Side-chain swaps in a nanobody against archaeal NusA

Target sequence: MMELNNDDLKALSTFESLTGAQAADVLITEHAVVFLVPREDMGKAIGAKGANITRVRQAFGRQVLVFEDNSDMEQFLRALFAPIPITNINVHEKMNSKTVYVTVEEQNRGAAIGKGGERIKVQRALLQRKFGCDLKLVAH

Starting nanobody sequence: QLQLVESGGGLVQAGGSLRLSCTASGSAQAMGWFRQGPGKEREFVAVIFSRGGFTYYVDSVKGRFTISRDNAKNTLYLQMNSLKSEDTAVYYCAAIDKEDLDKIYWGKGTRVTVSS

Folding the sequences together gives this model.
């Protein structure tokens, strides 16, 4: 369910002003500002040689992450985890609850979790916001 | 200072329609609507950005509400169709300043009451 507060609106305004791209969603965490951007707008979001995303990062003065939005869950997850390969995706449904198990190779577990768990927290939040699913990481 | 004046609120039966207007004293980077129902916190409803005309809606109003803007008149509209009792709220116009994007201006609100 999309809920935007004042800070979200300001972030979207700054992003649109600097890039001309429409974000499908914005997520502001303690450490980063995260934008979901439709595939057709990714070029505008990044800009020639990264010029637009560089301006965005400078304007926020903090980490900015841009992920491709996609209505297909598998493609969405692969974009969120890139460049980390996903080896398997399992969806478990119980009543009105969905949990998605994403498998990566064991050597990629740390990278997928990220420092302090920051990466996996963002990925889990985005999956919940877009598809209403919980995310569990499995490593082999 | 950007000034915002809302109008168009009123009493309407469930399933009915209303059109809200908000006239701004100048141009804005984005304009939108928030609402505050009885005993609830103010919540986002819809926004439209000046560049590109991008719109965003809260999920509960998608397909029922349409935000639009007349740039020549500096006027923002919210067309509200298929109204439900849970849409009862004071509706506030909001605008983001073109020069200071951290600055948001608010109208004083217009009341919408949806009766069953």
């Amino acid at each position: 369910m999309m809920e935007l507060n004042n800070d979200d609106l300001k972030a979207l305004s700054t992003f649109e002003s600097l890039t001309g791209a429409q974000a499908a969603d914005v997520l502001i965490t303690e450490h980063a500002v995260v934008f979901l951007v439709p595939r057709e707008d990714m070029g505008k979001a990044i800009g020639a040689k990264g010029a637009n995303i560089t301006r965005v990062r400078q304007a926020f003065g903090r980490q900015v992450l841009v992920f491709e939005d996609n209505s297909d869950m598998e493609q969405f997850l692969r974009a969120l985890f890139a460049p980390i390969p996903i080896t398997n995706i399992n969806v478990h449904e119980k009543m009105n609850s969905k949990t998605v198990y994403v498998t990566v190779e064991e050597q990629n577990r740390g990278a997928a979790i990220g420092k302090g768990g920051e990466r996996i927290k963002v990925q889990r939040a985005l999956l919940q916001r877009k598809f209403g699913c919980d995310l569990k990481l499995v490593a082999h | 200072q950007l000034q915002l004046v809302e109008s168009g609120g009123g009493l309407v039966q469930a399933g009915g329609s209303l059109r809200l207007s908000c006239t701004a004293s100048g141009s804005a980077q984005a304009m939108g609507w928030f609402r505050q129902g009885p005993g609830k916190e103010r919540e986002f409803v819809a926004v439209i950005f000046s560049r590109g005309g991008f719109t965003y809606y809260v999920d509960s109003v998608k397909g029922r509400f349409t935000i639009s803007r007349d740039n020549a008149k500096n006027t923002l509209y919210l067309q509200m169709n298929s109204l439900k009792s849970e849409d009862t709220a004071v509706y506030y116009c909001a605008a983001i300043d073109k020069e200071d994007l951290d600055k948001i201006y608010w109208g004083k609100g217009t009341r919408v009451t949806v009766s069953s």

The target was the probable transcription termination protein NusA from Archaea, or possibly one domain of it. Residues are numbered sequentially along each chain, without an antibody numbering scheme. All structures and binding effects here were computed rather than measured, and may be mistaken.

The site ran from the target's N-terminal loop (Met1, Met2, Leu4) along a helix to a second loop around Gln22 and Ala23. The helix offered both hydrophobic side chains, Leu9 and Leu12, and polar ones, including Lys10, Ser13 and Glu16. The starting nanobody met this surface mostly with aromatic and aliphatic residues.

Candidate 1. The swap F54E replaced the binder's Phe54, which lay against target Glu16, Gly20, Ala21 and Gln22. It was expected to weaken binding greatly, and the starting sequence remained the working design. The variant could not be placed reliably on the target. Glutamate removed a hydrophobic surface and would have brought a negative charge near target Glu16, both plausible costs.

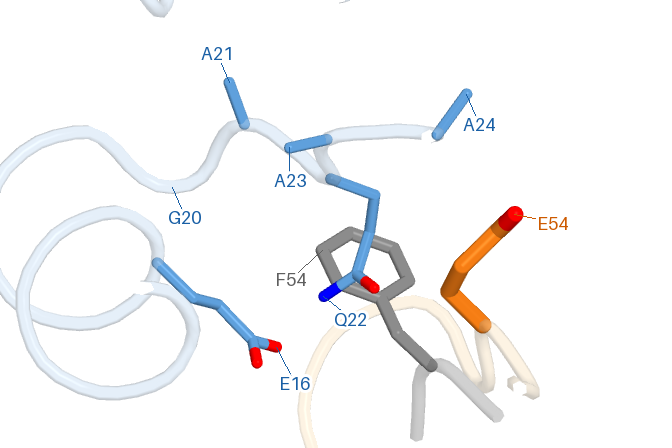
F54E beside target Glu16 and Gly20 through Ala24, with the old side chain in gray, the new one in orange and the target's residues in blue. In every panel, a dashed line is a polar contact in that particular model; some don't hold up in repeat predictions, and the text doesn't count them.

Candidate 2. Before Q29K+Y56L+I96Q+I104S, binder Gln29 hydrogen-bonded to target Glu16, while Tyr56 touched target Met2 and Leu12 and bonded to the Ala23 backbone. Binder Ile96 rested on target Leu9 and Ser13, and Ile104 on target Asn6 and Lys10. For this variant, predicted affinity fell sharply relative to the working design, and the swaps were dropped. No dependable bound structure emerged. Making both isoleucines polar may have spoiled the packing along the helix, but no single swap could be blamed.

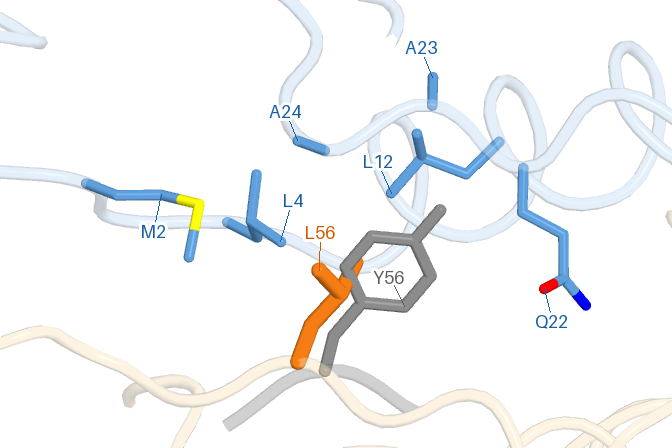
Y56L with target Met2, Leu4, Leu12 and Ala23.

Candidate 3. F49I+F54Y+T55Q+I96L changed binder Phe49, which covered target Leu12, Ser13 and Glu16, and Thr55, which grazed target Gln22. It also changed Phe54, on the target's Glu16 and Gln22 loop, and Ile96, on the target's Leu9 and Ser13. The variant's modelled grip loosened greatly, so the working design stood. Its position on the target was too uncertain to read contacts from. Each swap roughly preserved chemical character, so the combined change in shape may have been the difficulty.

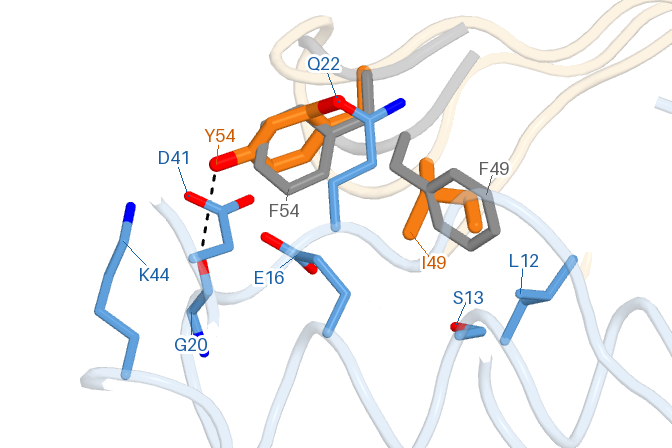
F54Y and F49I with target residues including Leu12, Ser13, Glu16 and Gln22.

Candidate 4. G53R put a long, positively charged side chain at binder Gly53, which had no lasting contact with the target. The model said that this strengthened the interface, and the variant became the working design. Arg53 formed salt bridges with target Glu40 and Asp41, and its backbone hydrogen-bonded to target Gln22. Nearby, binder Phe54 left target Glu16 and gained a backbone bond to Gln22, while binder Arg51 traded a bond to the target's Ser17 backbone for a salt bridge with Glu16. Reaching an unused acidic patch with the opposite charge was the likeliest source of the gain.

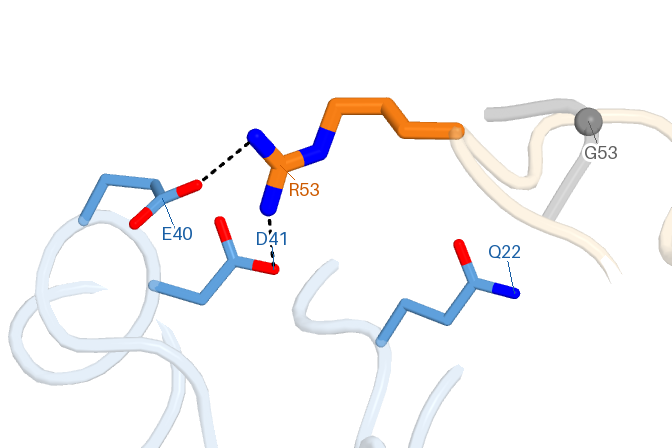
G53R with target Gln22, Glu40 and Asp41.

Candidate 5. F49N+R53Y+L101T+I104L replaced binder Phe49, then on target Leu12 and Ser13, and Arg53, paired with the acidic patch. Binder Leu101 had only brushed the target helix, and Ile104 had rested on its Asn6 and Lys10. The set was expected to weaken binding severely and was discarded. The model found no trustworthy arrangement for the complex. Losing the arginine's charge and making position 49 polar were both reasonable suspects, though their effects could not be separated from the rest.

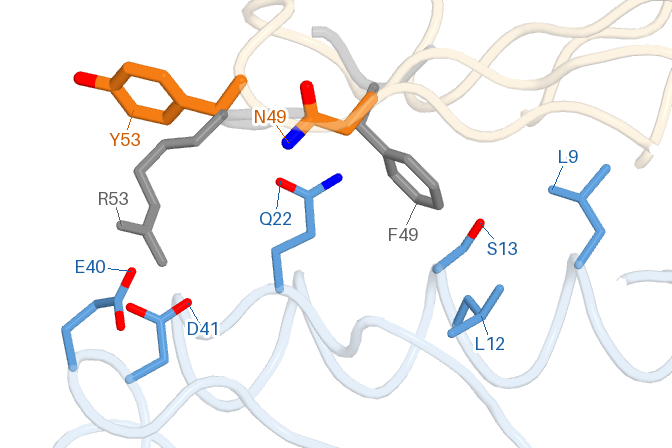
F49N and R53Y, overlaid on the earlier design's pose, with target Leu12, Ser13, Gln22, Glu40 and Asp41.

Candidate 6. Y56T shortened binder Tyr56, which by then lay against target Leu4, Leu12, Gln22 and Ala24 and hydrogen-bonded to Gln22 and the Ala23 backbone. Computed affinity fell far below that of the working design, and tyrosine stayed. No reliable contacts could be assigned. A small, polar threonine was probably a poor partner for this largely hydrophobic patch.

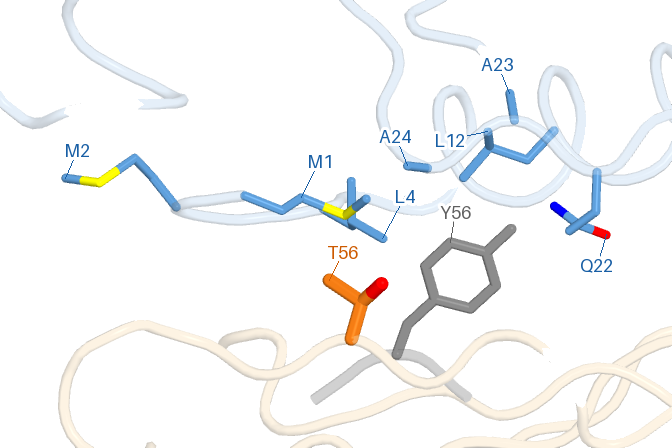
Y56T with target Leu4, Leu12, Gln22, Ala23 and Ala24.

Candidate 7. F49L+R53Y+Y56F+I104N altered binder Phe49, on target Leu12 and Ser13, and Arg53, on target Glu40 and Asp41. It also took the hydroxyl from Tyr56, which bonded to target Gln22 and Ala23, and replaced Ile104, on target Asn6 and Lys10. The predicted grip loosened markedly, and nothing was carried forward. The binder had no convincing placement. Lost salt bridges, lost hydrogen bonds and a more polar position 104 could all have contributed.

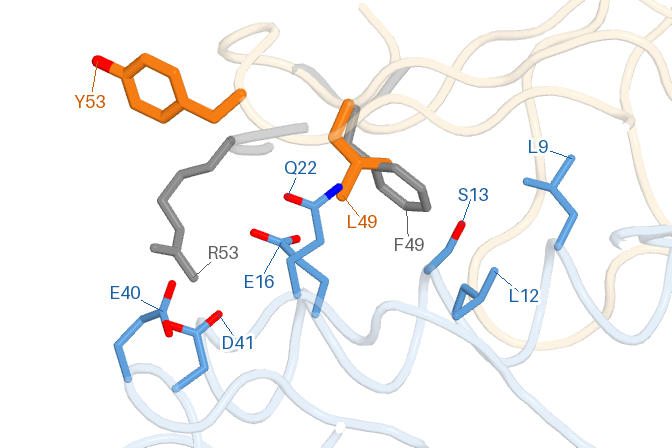
R53Y and F49L, overlaid on the earlier design's pose, with target Leu12, Glu16, Gln22, Glu40 and Asp41.

Candidate 8. F54S removed the ring of binder Phe54, which in the working design touched target Gln22, Ala23, Ala24 and Pro38. According to the model, this weakened the interface, so the swap was not kept. Ser54 still touched target Gln22 and hydrogen-bonded to Glu16, but binder Gln29 and Arg51 lost their polar links to that glutamate, and Arg53 lost its backbone bond to target Gln22. The new hydrogen bonds, here and nearby, apparently did not repay those losses and the missing hydrophobic packing.

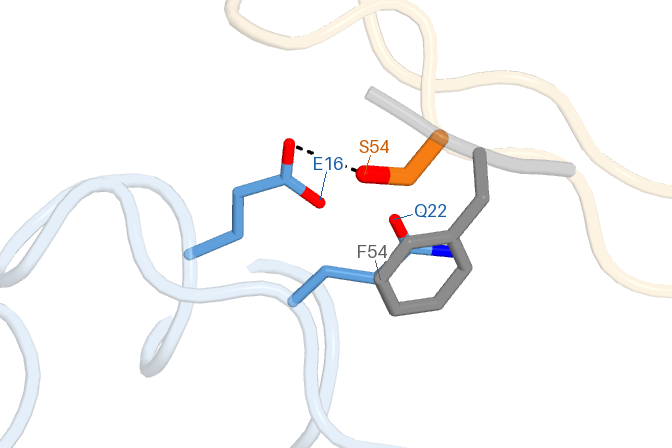
F54S with target Glu16 and Gln22.

Candidate 9. F54I exchanged the same ring, on target Gln22 through Ala24 and Pro38, for a branched aliphatic side chain. It was expected to improve binding and joined G53R in the working design. Ile54 kept the backbone bond to target Gln22 and sat against Gln22 and Ala24, while binder Phe49 regained contact with target Glu16. Set beside glutamate and serine, this suggested that the position favored hydrophobicity without needing a ring. The contacts did not clearly explain isoleucine's advantage over phenylalanine.

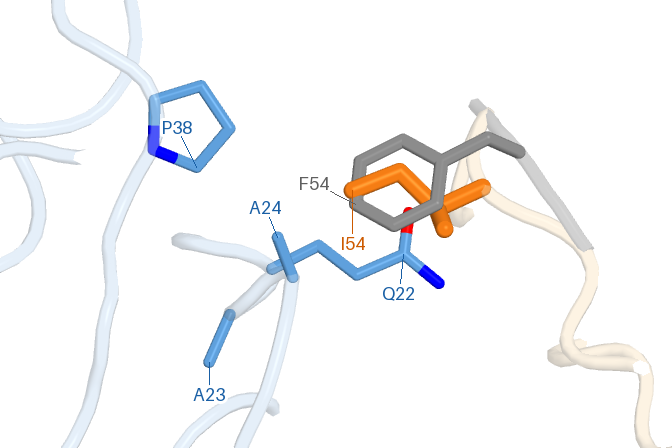
F54I with target Gln22, Ala23, Ala24 and Pro38.

Candidate 10. R51G deleted the side chain of binder Arg51, which at this stage only skimmed target Glu16. Predicted affinity dropped steeply, and the working design kept its arginine. Gly51 made no persistent contact. Binder Gln29 lost its bond to the target's Ser13 backbone, Ile54 left target Ala24, Tyr56 lost its bond to target Gln22, and Arg53 came near the like charge of target Lys44. So light an original contact hardly explained the loss, which may have come from a wider shift in the binder loop.

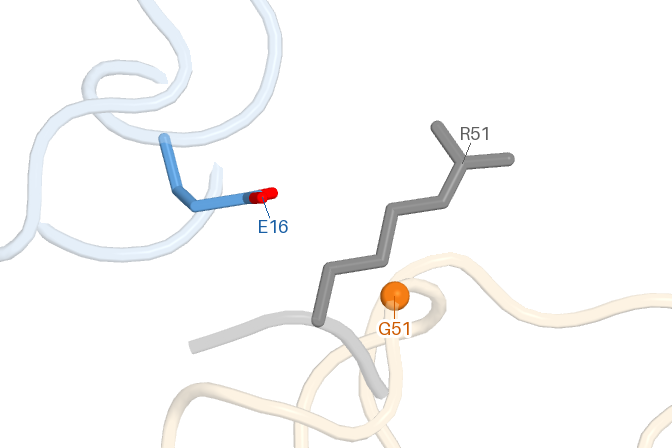
R51G with target Glu16.

Candidate 11. A30L enlarged binder Ala30, which was in faint contact with target Ser13. The computed grip loosened, and alanine was retained. Leu30 reached target Leu9, but binder Ile54 lost touch with target Ala24, and Tyr56 with target Gln22. The added bulk may have gained one hydrophobic contact by nudging the binder away from others.

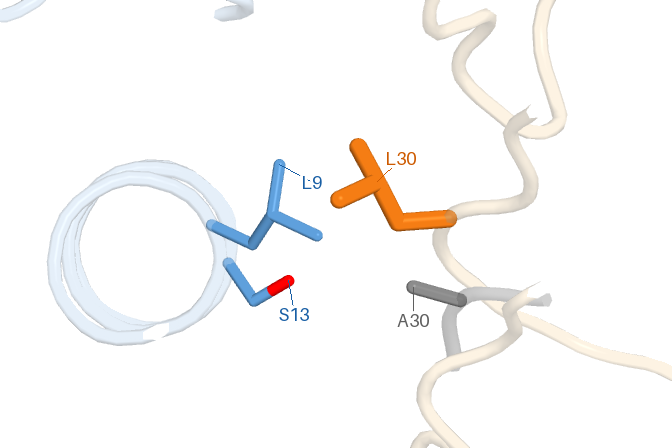
A30L with target Leu9 and Ser13.

Candidate 12. Before F49L+S50R+R51S+D102S, binder Phe49 covered target Leu12, Ser13 and Glu16, Ser50 had no stable contact, Arg51 grazed target Glu16, and the Asp102 backbone bonded to target Lys10. The model said that the set strengthened the interface, and all four swaps entered the working design. Leu49 lay against target Leu12, Glu16 and Gln22. The backbones of Arg50 and Ser51 hydrogen-bonded to target Glu16, the Ser51 side chain bonded to target Glu16 and Gln22, and Ser102 preserved the bond to target Lys10. The network around Glu16 may have outweighed binder Tyr56 losing target Gln22 and Arg53 approaching target Lys44, although no swap could be credited alone.

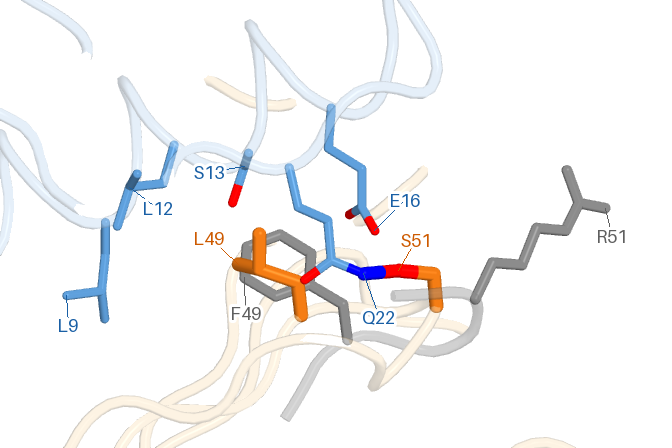
F49L and R51S with target Leu12, Ser13, Glu16 and Gln22.

Candidate 13. S51G removed the binder serine side chain that bonded to target Glu16 and Gln22. It was expected to improve binding and was adopted. Gly51 kept the backbone bond to target Glu16, and binder Arg53 was no longer close to target Lys44. Binder Gln29 gained contact with target Ser17, and the Ala30 backbone bonded to target Ser13, although Leu49 and Ile54 each lost some packing. Glycine may have let the remodelled loop settle. It had fared very differently in candidate 10, where it replaced arginine, had other neighbors and made no backbone bond to Glu16.

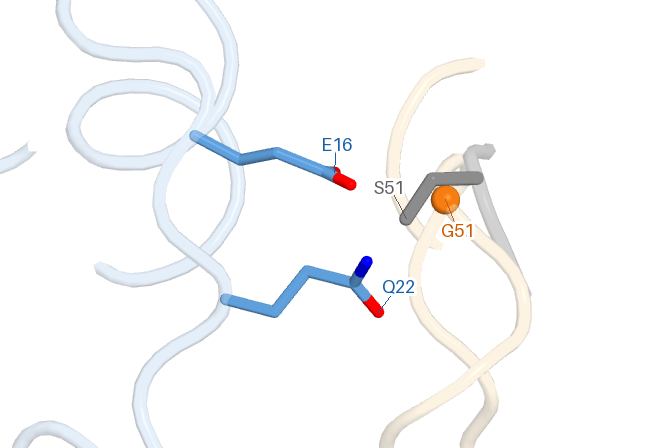
S51G with target Glu16 and Gln22.

Candidate 14. L49D introduced a carboxylate at binder Leu49, which then rested on target Gln22. Modelled affinity fell a long way relative to the working design, so leucine remained. The bound arrangement could not be predicted with confidence. Partly burying a negative charge near target Glu16 was probably costly.

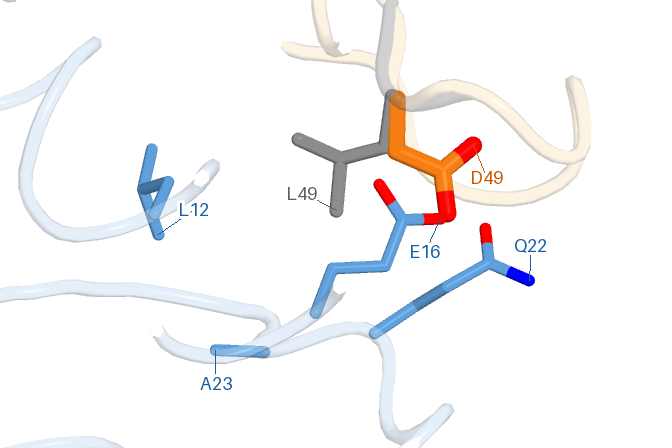
L49D, overlaid on the earlier design's pose, with target Leu12, Glu16, Gln22 and Ala23.

Candidate 15. Y56V replaced binder Tyr56, which touched target Leu4, Leu12 and Ala24 and bonded to the Ala23 backbone. The predicted grip neither tightened nor loosened appreciably, and the working design was left unchanged. Val56 settled on target Met2 and Leu4, while binder Phe44 and Val47 lost their respective contacts with those residues and Ile54 regained target Ala24. Valine is about the size of threonine, so the contrast with candidate 6 suggested that nonpolar character mattered more than the ring. However, the neighboring residues had also changed between the two tests.

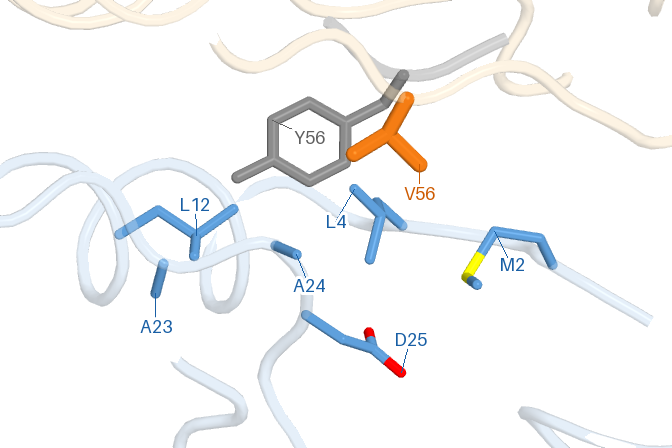
Y56V with target Met2, Leu4, Leu12, Ala23 and Ala24.

The best design overall was candidate 13, which carried F49L+S50R+R51G+G53R+F54I+D102S relative to the start. It was predicted to bind far better than the starting nanobody, and its interface was modelled with confidence.

Final nanobody sequence: QLQLVESGGGLVQAGGSLRLSCTASGSAQAMGWFRQGPGKEREFVAVILRGGRITYYVDSVKGRFTISRDNAKNTLYLQMNSLKSEDTAVYYCAAIDKEDLSKIYWGKGTRVTVSS

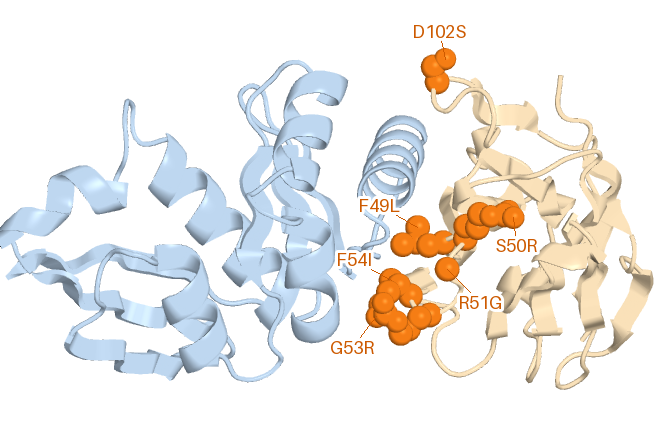
The whole final complex, with the target in pale blue, the binder in pale orange and the side chains that differ from the start as orange spheres.

Taken together, the predictions favored a binder whose residues 50 to 54 offered backbone hydrogen bonds to target Glu16 and Gln22. They favored arginine at 53 to reach target Glu40 and Asp41, and hydrophobic side chains at 49 and 54, with isoleucine the best tried at 54. Position 56 accepted tyrosine or, in the final setting, valine. Glycine at 51 was favored only after the swaps that included Leu49 and Arg50.

The rest of the modelled interface relied on binder Phe34, Phe44, Val47, Ile96, Leu101 and Ile104 covering the target's N-terminal loop and helix, with Gln29 bonding to target Glu16 and the backbone at 102 to target Lys10. None of these was tested alone, so their exact requirements stayed open. The predictions argued against acidic residues at 49 or 54, small polar ones at 54 or 56, and a bulky one at 30, even where a swap offered a new contact of its own.